# A minibinder meets a fungal histidine phosphatase

The target is a clade-1 member of the histidine phosphatase superfamily from leotiomyceta, possibly a single domain of it.

Target: MRGFLPAGLLAFASVAAASCGPTVYFIRHGEKPDDGGNGLNAVGLERAKCIREVFGKKSEYNIGHIMAQTPKSNGKRARPRDTVKPLAEDLGLEVDTDCDRDDPECVKKFIENYDGEGNILICWEHDTITDILETLGVEDAPHYPDDSFDLIWTVPSPWDQITDETSEHCPGLDD

Starting binder: QRPERLRQRQRQRYLAALPEIQRFLRQRRRQGQPVAGNPAGQRQLDKLFRKFGLSKRQQAEALAQ

Co-folded model of the target and the binder:
Amino acid sequence: MRGFLPAGLLAFASVAAASCGPTVYFIRHGEKPDDGGNGLNAVGLERAKCIREVFGKKSEYNIGHIMAQTPKSNGKRARPRDTVKPLAEDLGLEVDTDCDRDDPECVKKFIENYDGEGNILICWEHDTITDILETLGVEDAPHYPDDSFDLIWTVPSPWDQITDETSEHCPGLDD
Amino acid sequence: QRPERLRQRQRQRYLAALPEIQRFLRQRRRQGQPVAGNPAGQRQLDKLFRKFGLSKRQQAEALAQ
Repeated sequence: MRGFLPAGLLAFASVAAASCGPTVYFIRHGEKPDDGGNGLNAVGLERAKCIREVFGKKSEYNIGHIMAQTPKSNGKRARPRDTVKPLAEDLGLEVDTDCDRDDPECVKKFIENYDGEGNILICWEHDTITDILETLGVEDAPHYPDDSFDLIWTVPSPWDQITDETSEHCPGLDD
Repeated sequence: QRPERLRQRQRQRYLAALPEIQRFLRQRRRQGQPVAGNPAGQRQLDKLFRKFGLSKRQQAEALAQ
């Protein structure tokens, strides 16, 4: 037995490498018009402004990449991008829209291959967030409640568990 | 203890949902329109599940009551 290099130190190195990776934060897009029109309503536009403060440079989220589902050319499916675009501009980032709403494997592949600095913010249509979580390996993933717009689901590496659910706490909207 | 708070919140959502789901199912049966094999009834049940954010396991548990 080598007296000063126990096998346990090698095991720690393996475990540390397996647990390294960004935290992923999931949010729903902001509020939509009652009449079914495209884009955000007035409340949703206020939420997009709030998002700048919640996830901005002064926050502890350390956002280095922002992802939203692919908008269609007819203006549909753009609310997630529209919700996070002001934040992205503040951070000097572009909103990554490479993954289609209904393609959770695309999202998983990006997360697993992410080599940037900072964490990932994902803004999506709420019914499909559960599909992404299941694809990542979250067992028995909850549905994002229909009447909530403010929940932040925290999913750290290796992305098999939601470890926290908090509120954006947008003034006048979530208080 | 963030995971414990999340599990407790999810349990609270289940407990809040259960009486509404059971009332809906009873009303459908009383009216001769049970949800089994009834797409409109199933869509309404699915809306209740989504309203409360229930996981698939919780949905099954609510129906087993």

All the structures and binding effects here are predicted by computer, not measured.

## The loop and the first helix

Under Q10N and S55N, predicted affinity drops sharply. The binder's Ser55 hydrogen-bonds to the target's Asp140, while Gln10 only grazes the target's Pro142. Asn55 may fit poorly where the small hydroxyl sat, but the mutant has no reliable pose to check.

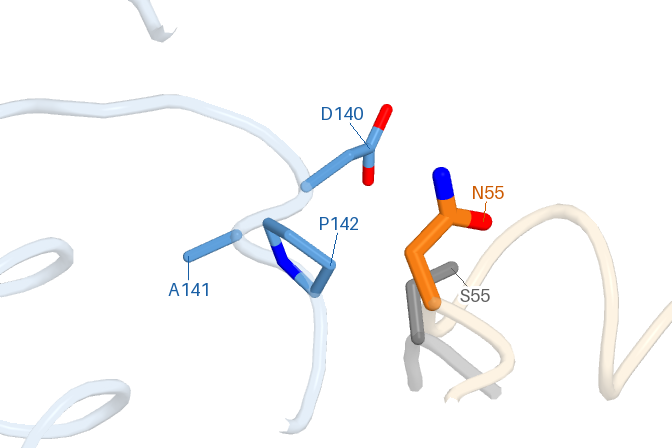
S55N by the target's Asp140, Ala141 and Pro142, with the old side chain gray, the new one orange and target residues blue. These views use one predicted model apiece and draw its polar contacts as dashes; the description keeps to bonds found in a majority of the models.

With R2K and S55R, the complex is likely looser than with the running best, still the starting design. Lys2 keeps the salt bridge to the target's Asp164. Arg55 lies against the target's Asp140 and Pro142 but loses serine's hydrogen bond, the more plausible cost.

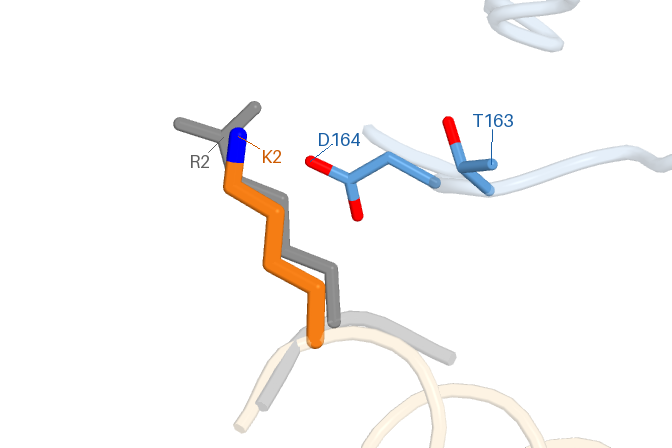
R2K near the target's Thr163 and Asp164.

The mutant carrying R2K, L6F, R50E and K56Q shows about the same predicted affinity as the running best. Phe6 extends leucine's packing on the target's Ile162 and Glu165 to Pro142, Trp153 and Asp164. Meanwhile, all three other positions lose salt bridges, and Glu50 puts a like charge beside the target's Asp146. Gains and losses may cancel, and the swaps are not kept.

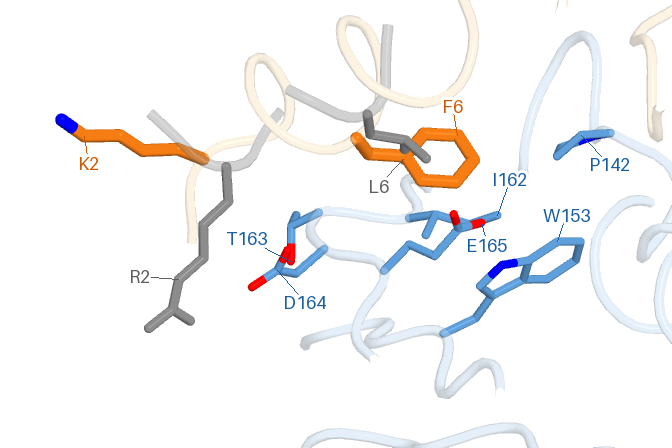
L6F and R2K by the target's Pro142, Trp153 and Ile162 through Glu165.

For L6W with G53M, the forecast is a large decrease in binding. No dependable pose emerges. Tryptophan may overfill Leu6's place on the target's Ile162, or methionine may disturb the loop where Gly53 makes a backbone hydrogen bond to the target's His143.

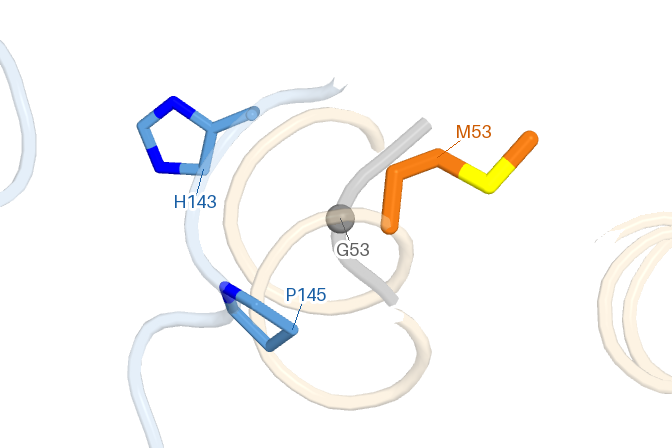
G53M, laid onto the earlier pose, near the target's His143 and Pro145.

R13M and K47R make a much worse binder in the prediction. The binder's Arg13 packs on the target's Pro145 and forms a salt bridge with Glu165, which neutral methionine cannot do. Lys47 has little contact to lose, so suspicion falls on R13M, though the mutant's placement is uncertain.

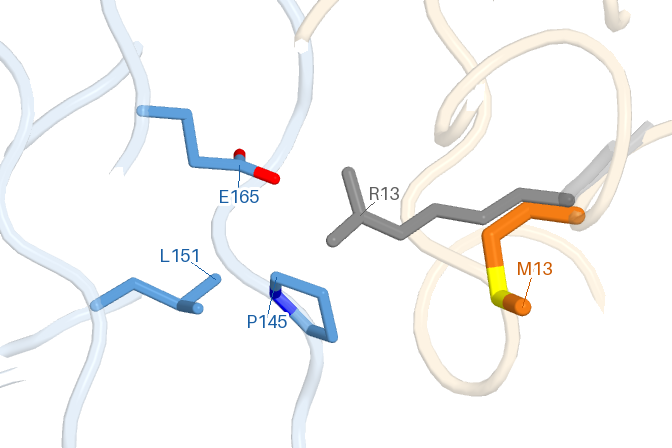
R13M near the target's Pro145, Leu151 and Glu165.

## Both ends of the interface

Under P3L and R57M, predicted affinity goes up. Leu3 settles against the target's Thr163, which proline only brushed. Met57 gives up arginine's salt bridge to the target's Asp140 but keeps the packing and backbone hydrogen bond. The added nonpolar contact could explain the gain, though neither swap is tested alone. This becomes the running best.

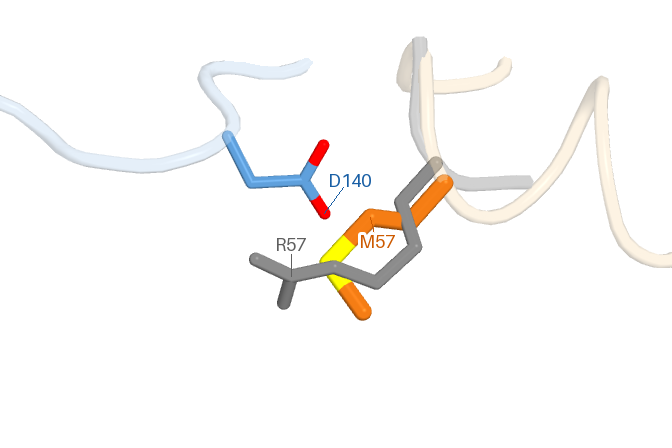
R57M beside the target's Asp140.

The complex with R2D, L6H, K47M and K56Q is likely far looser than with the running best. Its pose is unresolved. Asp2 would bring negative charge to the target's Asp164, and His6 would put a polar ring where leucine packs on the target's Ile162. Either could hurt.

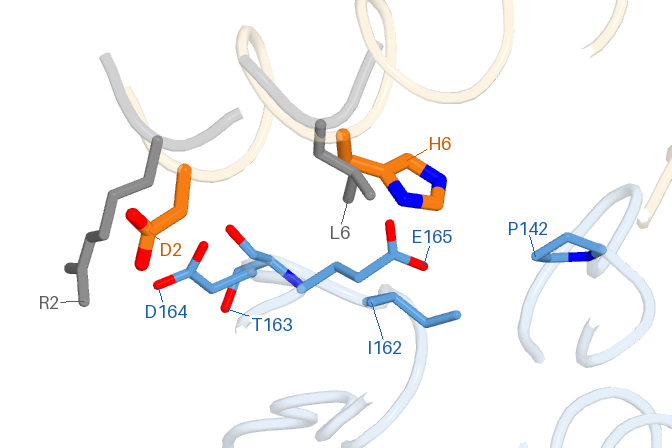
L6H and R2D, laid onto the earlier pose, by the target's Pro142 and Ile162 through Glu165.

## The second helix and the Pro145 region

Compared with the running best, the binder carrying K47P and F52K loses predicted affinity. Both positions hardly reach the target before or after, so contacts don't explain it. Proline in a helix, or a charge replacing an aromatic ring, might unsettle the binder's own fold.

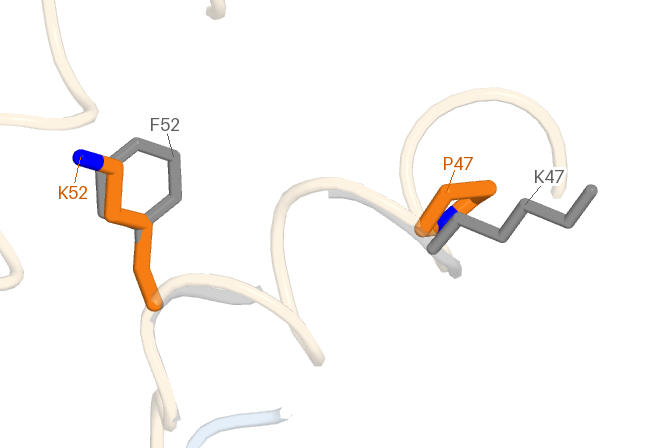
F52K and K47P, with no target residue close enough to draw.

For R9N, R13Y, L54A and M57N, the computed change is a steep fall in binding. The binder's Arg9 and Arg13 both form salt bridges with the target's Glu165. Asn9 scarcely reaches it, and Tyr13 makes no lasting target contact. The other two positions keep their contacts, which points to the lost arginines.

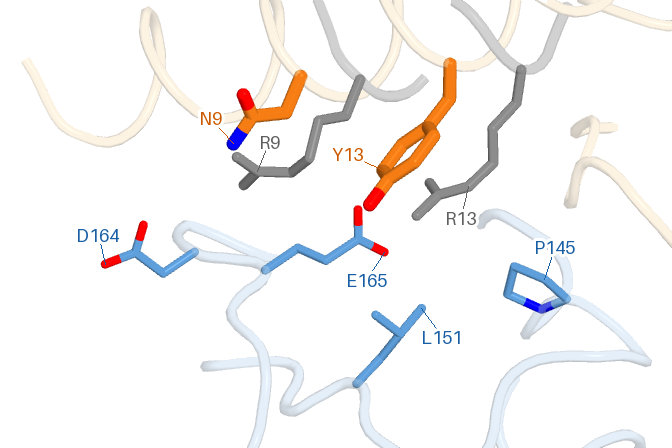
R9N and R13Y near the target's Pro145, Leu151, Asp164 and Glu165.

L3S with K51I gives a worse predicted binder. Little Ser3 lets go of most of leucine's contact with the target's Thr163. Ile51 skims the target's Pro145, Asp146 and Asp147 as lysine did, but without a positive charge to complement the aspartates. Both changes could contribute.

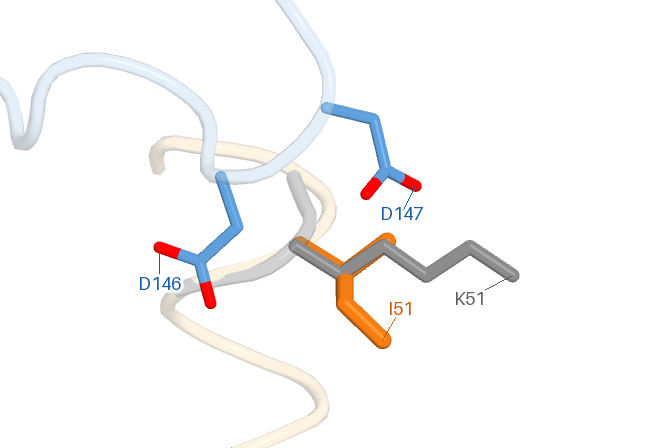
K51I near the target's Asp146 and Asp147.

Under R13K and G53Y, modelled affinity plunges. Lysine preserves the charge facing the target's Glu165, but is shorter than arginine and offers fewer hydrogen bonds. Tyrosine adds bulk to the binder's loop beside the target's His143. Without a trustworthy pose, the cause stays open.

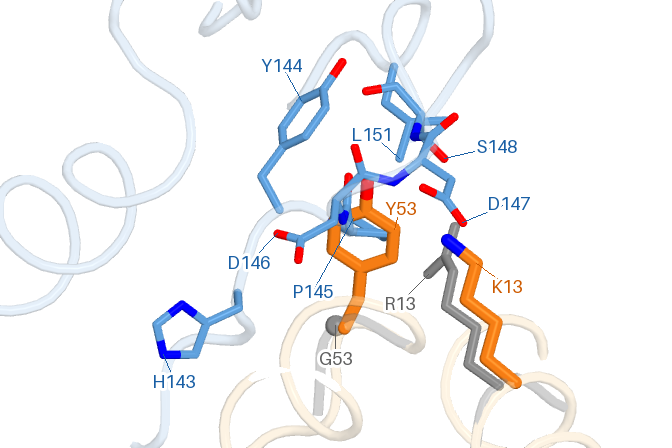
G53Y and R13K, laid onto the earlier pose, by the target's His143 through Ser148 and Leu151.

With R13Y and F52L, the complex is likely much looser than with the running best. It cannot be modelled with confidence. Phe52 is only marginally in contact, whereas tyrosine at position 13 again removes a positive partner for the target's Glu165, suggesting that Arg13 matters.

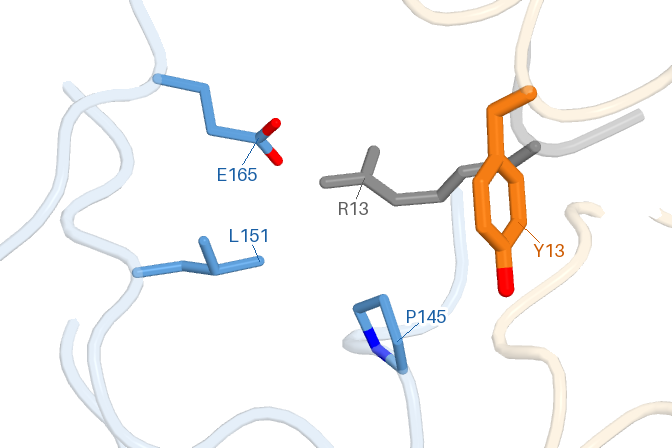
R13Y, laid onto the earlier pose, near the target's Pro145, Leu151 and Glu165.

## Around Asp140, His143 and the target's strand

The mutant carrying R2P and S55T gains predicted affinity and becomes the running best. Pro2 packs on the target's Asp164 as arginine did, and proline is generally comfortable at the start of a helix. Thr55 keeps the hydrogen bond to the target's Asp140 and adds contact with Pro142. A hydroxyl plus one methyl group appears to suit this spot.

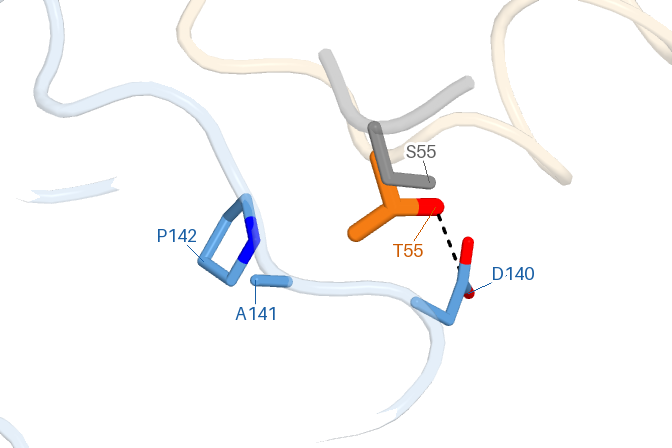
S55T by the target's Asp140, Ala141 and Pro142.

For L6M, R50I, M57R and L63V, the prediction is an increase in binding. Flexible Met6 spreads along the target's strand from Ile162 to Glu165, where leucine touched only those two. Ile50 keeps arginine's packing on the target's His143 while dropping a salt bridge to Asp127. The returning Arg57 restores its salt bridge to the target's Asp140, and Val63 stays off the interface. All four carry forward and share the credit.

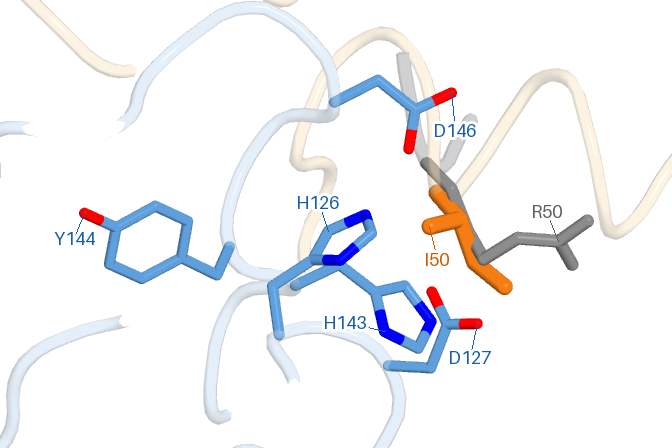
R50I among the target's His126, Asp127, His143, Tyr144 and Asp146.

K51R and T55I yield a far worse binder, as computed. Lys51 in the running best packs on the target's Asp146 and hydrogen-bonds to it backbone to backbone, which arginine could in principle preserve. Isoleucine is branched like threonine but has no hydroxyl for the target's Asp140. That makes T55I the likelier culprit, although there is no convincing pose.

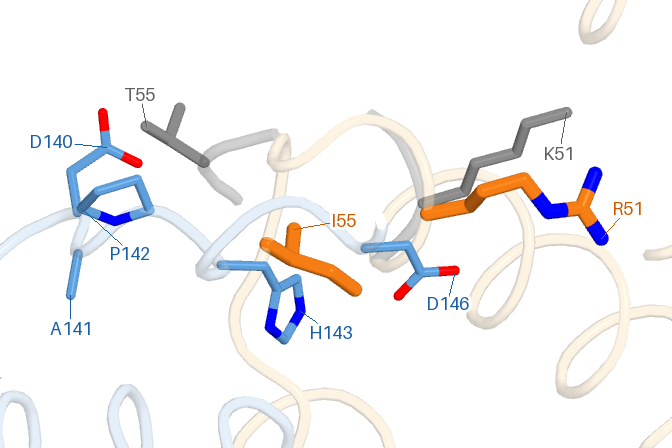
T55I and K51R, laid onto the earlier pose, by the target's Asp140 through His143 and Asp146.

Under L3P and Q10L, predicted affinity goes down a long way. Leu10 gains packing on the target's Pro142, but Pro3 retreats from the target's Thr163. The binder's Pro2 and Met6 lose strand contacts too, suggesting that the start of the first helix sits less snugly.

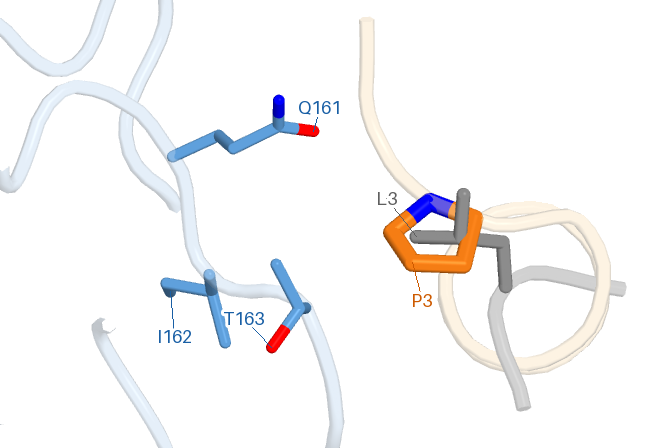
L3P near the target's Gln161, Ile162 and Thr163.

## What this target wants

The best design carries R2P, P3L, L6M, R50I, S55T and L63V, with Arg57 back in place. It has a confidently modelled interface and is predicted to bind far better than the start.

Final binder: QPLERMRQRQRQRYLAALPEIQRFLRQRRRQGQPVAGNPAGQRQLDKLFIKFGLTKRQQAEAVAQ

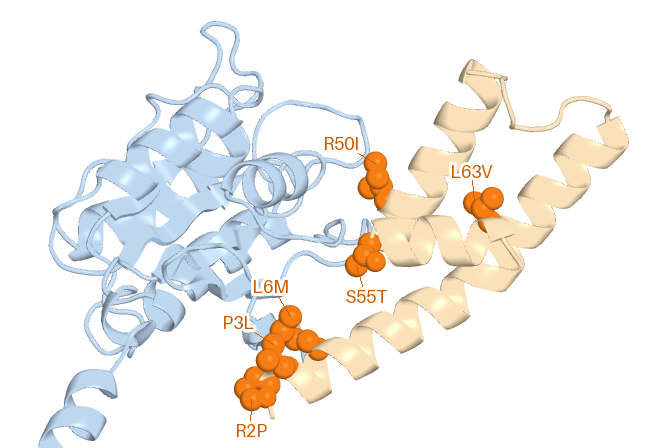
The final complex, with the target pale blue, the binder pale orange and side chains that differ from the start as orange spheres.

Along the target's strand from Ile162 to Glu165, the predictions favor nonpolar packing from the binder's Pro2, Leu3 and Met6, with Arg9 and Arg13 answering the charge of Glu165. Every mutant that replaces Arg13 fares far worse, even the one with lysine.

At the target's Asp140, they favor a small hydroxyl side chain at binder position 55, with threonine in the best design. Arg57 adds a salt bridge there, though methionine is tolerated, and Lys56 pairs with the target's Glu134. In between, the binder's Ile50 rests on the target's His143, while the backbones of Leu54 and Lys51 hydrogen-bond to the target's His143 and Asp146.

In the binder, the predictions argue against bulk at Gly53, losing the hydroxyl at position 55, serine or proline at position 3, and tryptophan or histidine at position 6. Changes at Gln10, Lys51 and Phe52 also appear only in weaker mutants. Since every swap comes with at least one other, these preferences are inferences from combinations.